# Reshaping a nanobody against a Streptomyces thioredoxin family protein

Target sequence, possibly one domain of the protein: MKYASAVIEVNSVEQFSELLDTEPRLIVMFTATWCGPCRAIKPEFDRQSMEHGTVTFASVDIDRTPELARQFRIRQVPTFFAIVDGEQHDNFSGANWQRLDDMVHYLASH

Starting nanobody (VHH), 113 residues: DVQLVESGGGLVQPGGSLRLSCAASESLFGLLPRAWYRQGPGEQRELVAVITALDKTTYADSVKGRFTISRDNAKNMVYLLMSNLRPEDTAVYYCNRPNKGPWGQGTQVTVSS

A model of the two together, with the target as the first chain:
């Protein structure tokens, strides 16, 4: 059964590296199952993934793939990164719907 | 703007060695795969070596056992150590992400007696 989401769940450094290498517009949500704010904003992240097909949406669970969390120096969840052609352009932490919307539209228009 | 600047080429006798270097400027260097390519006179550019984000390496059959790709993520550097060089290794050598352009100027390696 397919959920109404185009978010890619990242389960390894290799998978993430391939996304970085192949996807021109990437937004990454770092998350955790114990994170209430993550659960609160997740439906909006999912909805945006369906509305912005030119942007690739990915999620990384910091407990399932801790090496990625360490490399991005994640200190809190949720944390979002905007990546263009393999380069980080912006990031923010916290369940901030406006910042998420701004980041997605930045990626969609660039 | 990501730049990859190749260096370390030169003229060397058959059997000699060279170490090529590639400096990169991108912020996520350690999470991207890296490759060396070469293009000999009148030839198409060919893949020589790849190193993945997990440091897994692969080589073209023609250089296997003679060339070693490596990288230093702290310095954003990729290297190609070339040993036991042969005249057929003469080429301009380029570094890039696998299957990406545009290409830099490269560094010329000439193996000649």
């Amino acid at each position: 059964m397919k959920y109404a989401s185009a978010v890619i769940e990242v389960n390894s450094v290799e998978q993430f590296s391939e996304l970085l290498d192949t996807e021109p517009r990437l937004i990454v949500m770092f998350t955790a199952t114990w994170c209430g704010p993550c659960r609160a904003i997740k439906p909006e992240f999912d909805r945006q993934s369906m509305e912005h097909g030119t942007v690739t949406f990915a999620s990384v669970d910091i407990d399932r793939t801790p090496e990625l969390a360490r490399q991005f120096r994640i200190r809190q969840v949720p944390t979002f990164f905007a990546i263009v052609d393999g380069e980080q352009h912006d990031n923010f932490s916290g369940a901030n719907w406006q910042r998420l919307d701004d980041m997605v539209h930045y990626l969609a228009s660039h | 703007d990501v730049q990859l600047v190749e260096s370390g080429g030169g003229l060397v006798q058959p059997g000699g060695s060279l170490r090529l270097s590639c400096a990169a400027s991108e912020s996520l260097f350690g999470l991207l795969p890296r490759a060396w390519y070469r293009q000999g006179p009148g030839e198409q550019r060919e893949l020589v070596a790849v190193i993945t984000a997990l440091d897994k390496t692969t080589y073209a059959d023609s250089v296997k056992g003679r060339f070693t790709i490596s990288r230093d993520n702290a310095k954003n550097m990729v290297y190609l150590l070339m040993s036991n060089l042969r005249p057929e290794d003469t080429a301009v050598y380029y570094c890039n992400r696998p299957n990406k352009g545009p290409w830099g100027q490269g560094t010329q390696v000439t193996v000649s007696s």

The site comprised helical residues (Val13, Glu14, Phe16, Ser17, Leu20, Asp21, Leu68, Gln71, Phe72) and a strand-and-loop stretch (Ile83, Asp85, Gly86, Glu87, Gln88). Numbering runs sequentially along each chain, without an antibody scheme.

Every structure and binding verdict here was computed rather than measured. Each variant was built on the best design so far, the parent, and replaced it only if predicted to bind better.

## The helical face around Leu20 and Asp21

The first variant combined L31T, L32N and R97Y. In CDR1, Leu31 had packed against the target's Phe16, Leu68, Gln71 and Phe72, and Leu32 against Leu20 and Asp21. CDR3's Arg97 had formed a salt bridge with Asp21. I'd call the trio a predicted loser for binding. No reliable pose emerged, perhaps because hydrophobic packing and a charge pair vanished together.

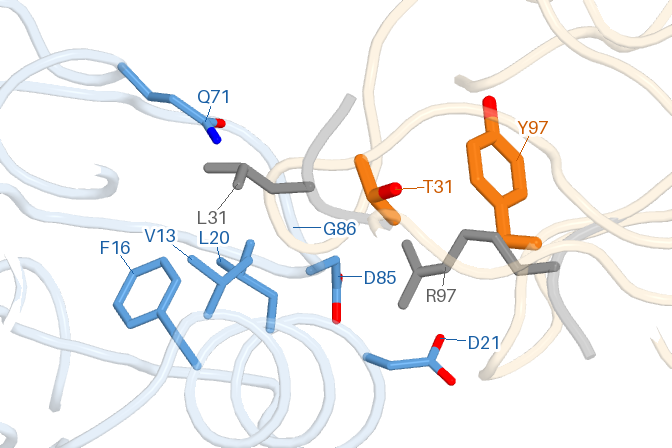
L31T and R97Y overlaid on the parent's pose near target Phe16, Leu20 and Asp21, with old side chains gray, new ones orange and target residues blue. Each close-up shows one of several predicted models, with close polar atoms joined by dashes; a bond that most other predictions lack is treated as absent in the text.

Next came P33T in CDR1 and D55G in CDR2. Pro33 had rested against the target's Asp21, while Asp55 had no steady contact. We'd expect this variant to bind more strongly, and it became the parent. Thr33 hydrogen-bonded to Asp21 through both backbone and side chain, although Leu32 and Arg97 lost their contacts with that aspartate. Unlike proline, threonine has an NH and a hydroxyl to donate, which plausibly helped, though D55G may have contributed.

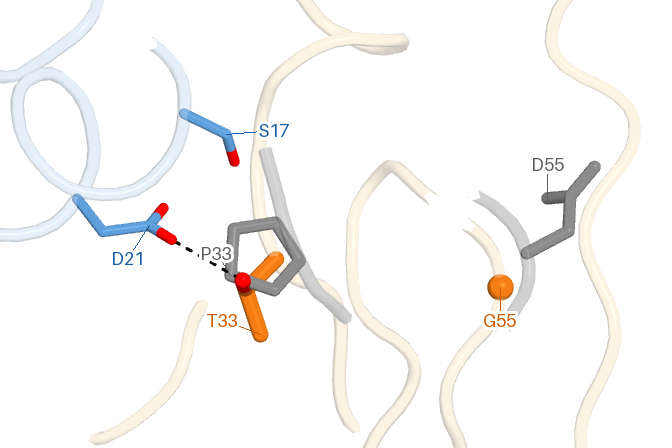
P33T and D55G, with target Ser17 and Asp21.

L54I and R97K followed. CDR2's Leu54 had packed on the target's Val13 and Glu14, and Arg97 now hydrogen-bonded to the backbone of Leu20 and Asp85. With these replacements, the modelled interaction was undermined. Ile54 kept only Glu14 and Lys97 only Asp85; the binder's Lys56 gained a salt bridge to Glu14, but its Glu26 left Glu87. Arginine's broad guanidinium group may span two backbone carbonyls more easily than lysine's single amine.

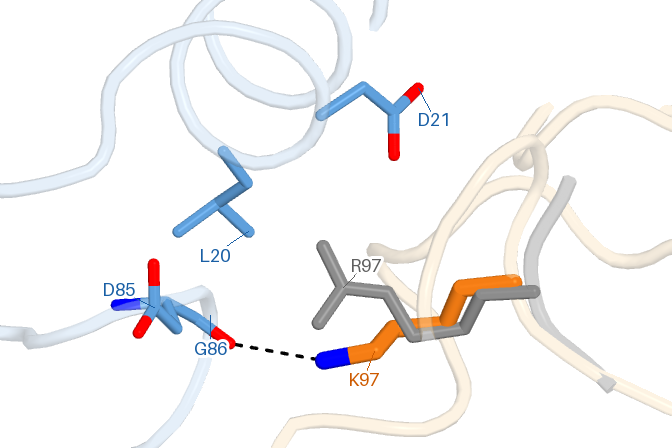
R97K, with target Leu20, Asp21 and Asp85.

Another variant carried L28N, L32I and T33L, all in CDR1. Leu28 had lain against the target's Leu20, Phe72 and Ile83, Leu32 had touched Leu20, and Thr33 had bonded to Asp21. I'd call this a heavy loser in predicted binding. The model found no dependable pose. The chemistry looked inverted, with a polar amide facing a greasy patch and a hydrocarbon facing a carboxylate.

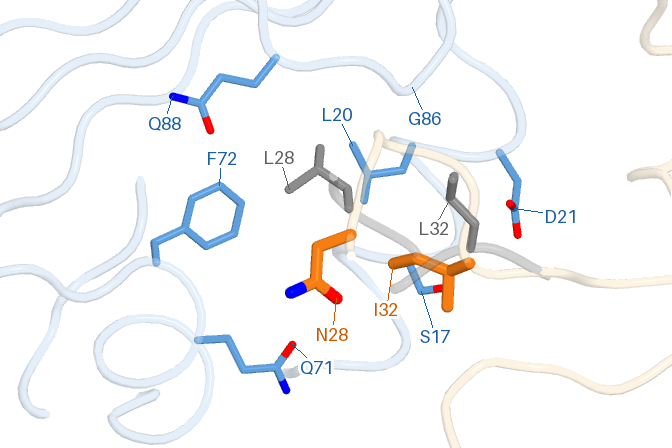
L28N and L32I overlaid on the parent's pose, near target Leu20, Asp21 and Phe72.

T33I was then paired with A53D. Thr33 had held the target's Asp21, and CDR2's Ala53 had only grazed Ser17. We'd expect far weaker binding than the parent's. The complex could not be placed with confidence. Isoleucine shares threonine's branching but lacks its hydroxyl, and Asp53 might have been repelled by this acidic helix.

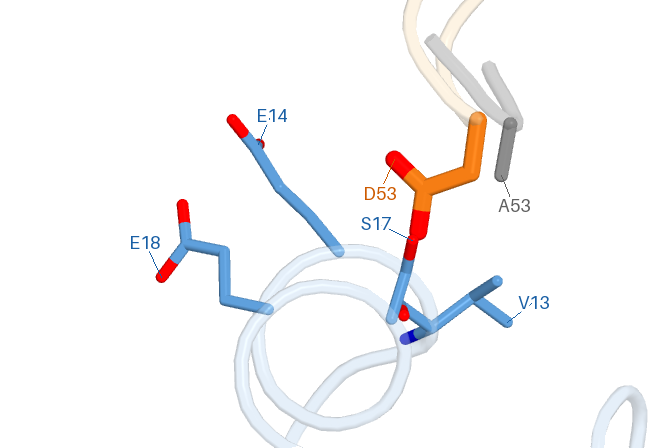
A53D overlaid on the parent's pose, near target Glu14, Ser17 and Glu18.

## The rim: Glu87, Gln71 and Glu14

S27N was tried alongside L54I. CDR1's Ser27 had just brushed the target's Glu87 and Gln88, while Leu54 had covered Val13 and Glu14. Once both were made, the predicted interaction was strengthened, and both were carried forward. Asn27 hydrogen-bonded to Glu87 through backbone and side chain, bonded to Gln88's backbone and packed against that residue. Ile54 kept both partners, Lys56 paired with Glu14, and the binder's Glu26 escaped a like-charge encounter with Glu87. Asparagine's longer reach toward the strand seemed the likeliest benefit, though it was never tested alone.

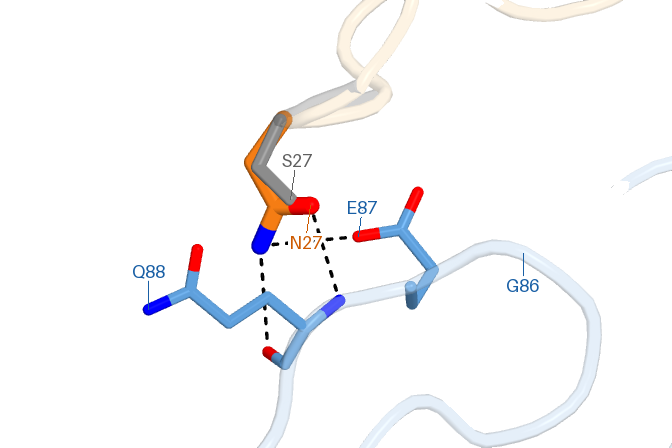
S27N, with target Gly86, Glu87 and Gln88.

G30A in CDR1 and G101T in CDR3 replaced two glycines that had no steady hold on the target. I'd call the pair a predicted winner, and it became the parent. Ala30 only skimmed the target's Gln71 and Thr101 made no lasting contact, so contacts did not explain the gain. Removing glycines may have stiffened the loops.

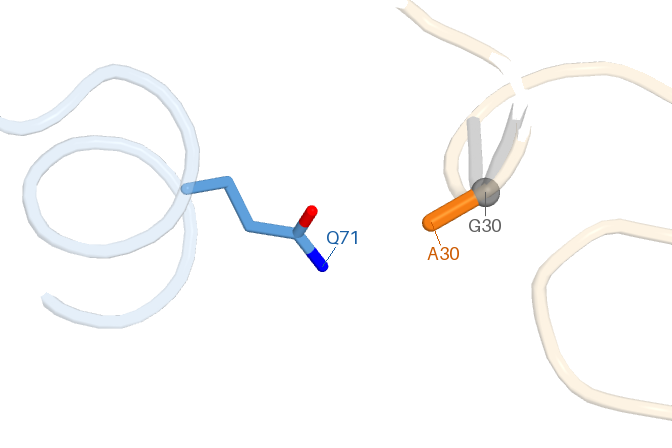
G30A, with target Gln71.

R34K, I54L and K56R came together. Arg34 had made no steady contact, Ile54 by now touched only the target's Glu14, and Lys56 had a salt bridge to that glutamate. For this variant we'd expect stronger binding, and all three were kept. Leu54 reached Val13 as well as Glu14, Arg56 preserved the bridge, and Lys34 stayed unengaged. Fuller packing or a better-placed positive charge could account for the improvement.

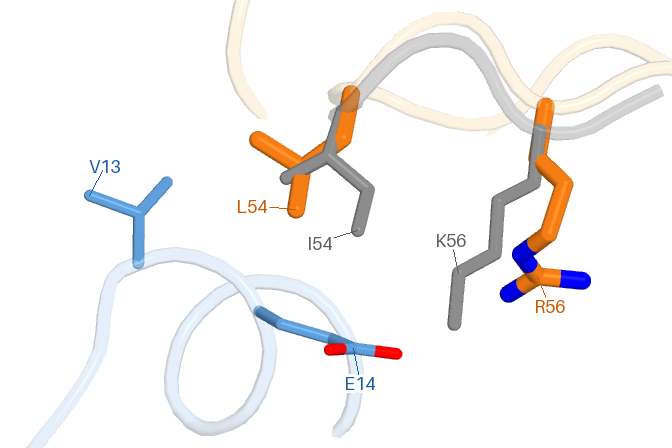
I54L and K56R, with target Val13 and Glu14.

## The hydrophobic patch and neighbouring Asp21

The next replacements were L31Y and A53T. Leu31 had nestled among the target's Phe16, Leu20, Leu68, Gln71 and Phe72, its backbone bonded to Ser17, which Ala53 lightly touched. With both made, the computed interaction was severely undermined. No trustworthy pose remained. A tyrosine ring was probably too bulky and polar for a hollow that suited leucine, though Thr53 could share the blame.

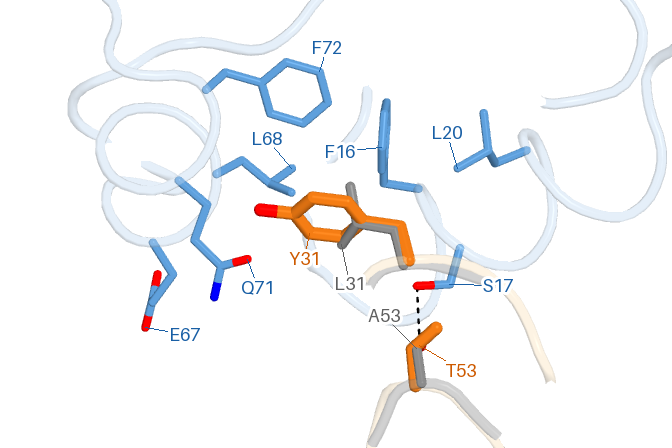
L31Y and A53T, with target Phe16, Ser17, Leu20, Leu68 and Phe72.

A30E accompanied T33I. Ala30 had grazed the target's Gln71, and Thr33 had made two hydrogen bonds to Asp21. I'd call this variant a loser by a wide predicted margin. Glu30 still only grazed Gln71, and Ile33 merely packed on Asp21. The binder's Lys100 gained a bond to Asp21's backbone, while Leu54 slipped off Glu14. Trading hydrogen bonds for hydrocarbon beside a carboxylate was the likely cost.

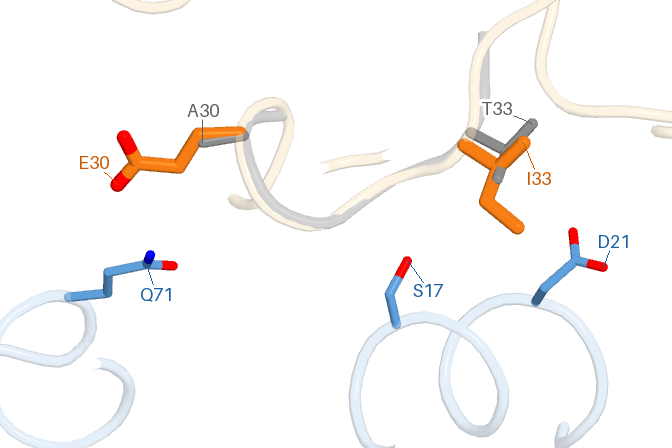
T33I and A30E, with target Ser17, Asp21 and Gln71.

N27R, T33Y and R97K changed three hydrogen-bonding residues: Asn27 had engaged the target's Glu87 and Gln88, Thr33 its Asp21, and Arg97 the backbone of Leu20 and Asp85. We'd expect much weaker binding here. Arg27 bonded only to Gln88, forming no salt bridge with Glu87, and Leu28 lost its packing on Gln88. Lys97 held only Asp85, while Tyr33 leaned on Ser17 and Asp21 without bonding. A hydroxyl at 33 apparently needed to sit close to the backbone.

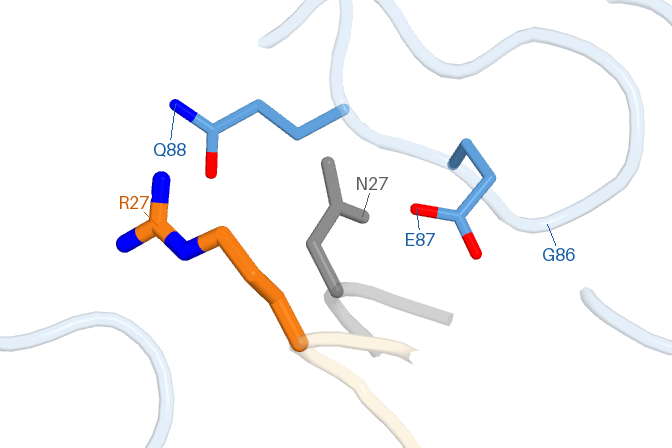
N27R, with target Gly86, Glu87 and Gln88.

T33L and R97K were then combined, replacing the threonine bonded to the target's Asp21 and the arginine bridging Leu20 and Asp85. The predicted interaction was badly undermined. No convincing pose was found, consistent with two neighbouring polar anchors being weakened at once.

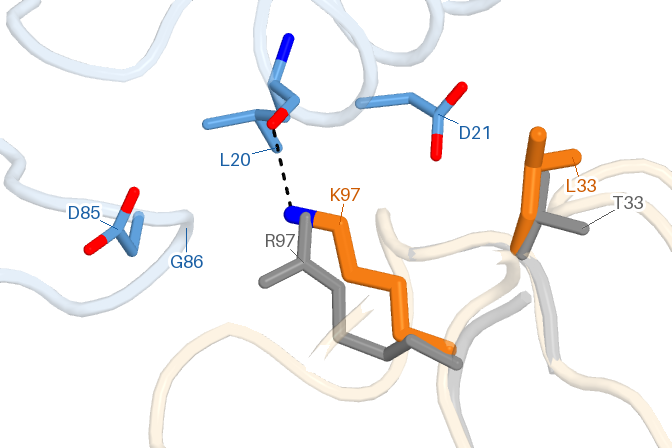
R97K and T33L, with target Leu20, Asp21 and Asp85.

## Val13, Phe72 and the adjoining strand

L54F came with K100Y. Leu54 had packed on the target's Val13 and Glu14, and CDR3's Lys100 had made glancing contact with Asp21. I'd call these a substantial loser for predicted binding. Phe54 kept both partners, Tyr100 found none, and Leu28 lost Gln88. Such small shifts hardly explained the drop, though losing a positive charge near an acidic surface may have mattered.

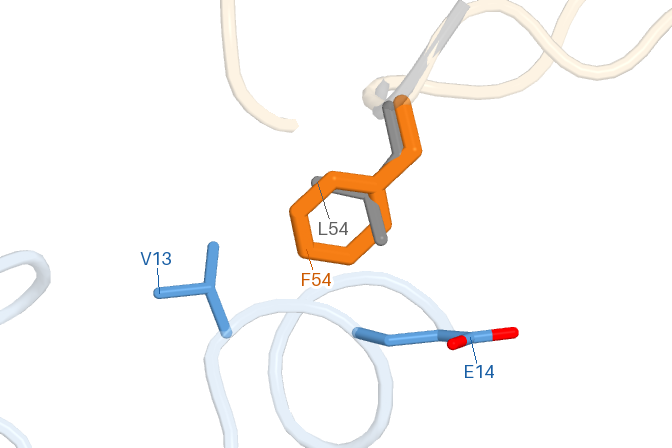
L54F, with target Val13 and Glu14.

L31H and R97T replaced the leucine seated among the target's Phe16, Leu20, Leu68 and Phe72, and the arginine bonded to Leu20 and Asp85. We'd expect binding far below the parent's. The model settled on no credible arrangement. Histidine was probably too polar for the hollow, and threonine too short to reach both carbonyls.

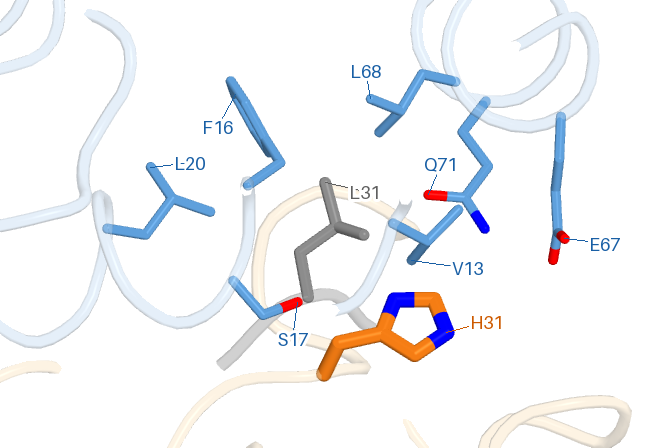
L31H, with target Phe16, Leu20, Leu68 and Gln71.

N27D and L28F altered adjacent residues. Asn27 had bonded to the target's Glu87 and Gln88, and Leu28 had packed on Leu20, Phe72, Ile83 and Gln88. The modelled interaction was roughly preserved, so the parent stayed. Phe28 extended its packing to Gly86 and Glu87, while Leu31 lost Phe72. Asp27 kept the backbone-mediated bonds but lost the side-chain bond to Glu87, bringing like charges together. Gains and losses may have cancelled.

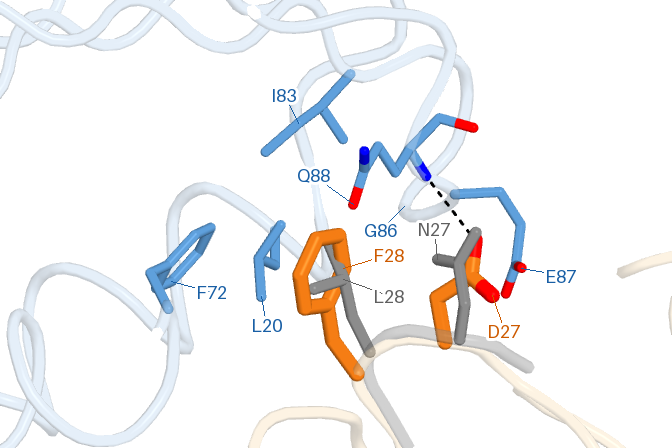
L28F and N27D, with target Leu20, Phe72, Ile83, Glu87 and Gln88.

L28Y was paired with L32R. Both leucines had packed on the target's Leu20, with Leu28 also reaching Phe72, Ile83 and Gln88. I'd call this pair a major loser in the prediction. It yielded no reliable pose. Since phenylalanine had been accommodated at 28, tyrosine's hydroxyl or arginine's charge against Leu20 seemed likelier culprits than ring size.

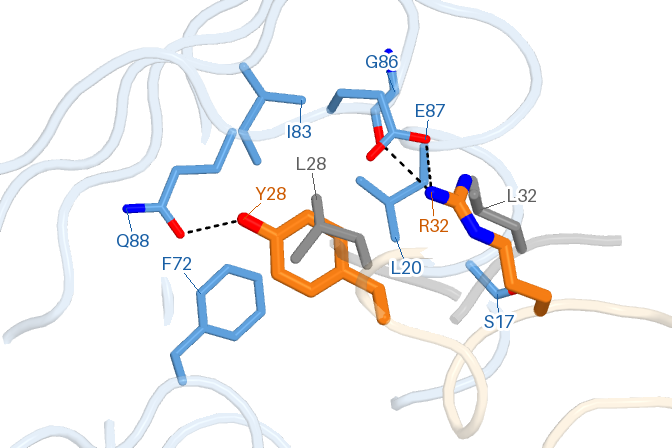
L28Y and L32R, with target Leu20, Phe72 and Ile83.

## What this surface asks of a binder

The best design overall carried S27N, G30A, P33T, R34K, D55G, K56R and G101T, with Leu54 restored. Its interface was modelled confidently, and its predicted binding was far better than the starting nanobody's.

Final sequence: DVQLVESGGGLVQPGGSLRLSCAASENLFALLTKAWYRQGPGEQRELVAVITALGRTTYADSVKGRFTISRDNAKNMVYLLMSNLRPEDTAVYYCNRPNKTPWGQGTQVTVSS

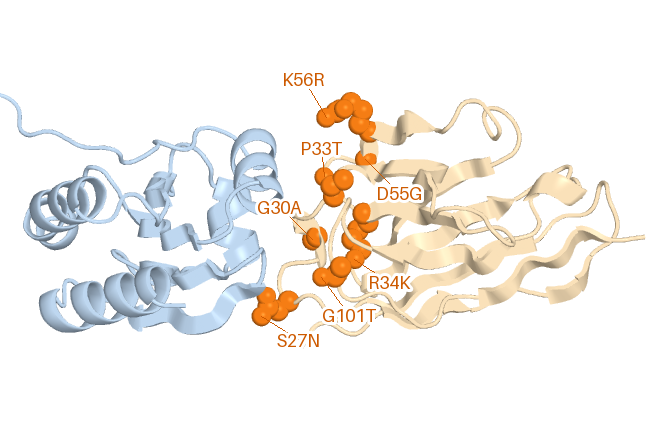
The final complex, with the target pale blue, the binder pale orange and side chains differing from the start as orange spheres.

The predictions favored a nonpolar CDR1 core, with the binder's Leu28, Leu31 and Leu32 covering the target's Phe16, Leu20, Leu68, Phe72 and Ile83, and CDR2's Leu54 over Val13. Around it they favored hydrogen-bond donors of suitable length: Thr33 for Asp21, Asn27 for Glu87 and Gln88, and Arg97 for the backbone of Leu20 and Asp85. A positive residue at 56 complemented Glu14.

They disfavored polar or charged side chains in the core, larger residues at 33, and any tested substitute for Arg97. Because replacements always came in groups, these preferences remain inferences, best supported where a pattern recurred, as at 31, 33 and 97.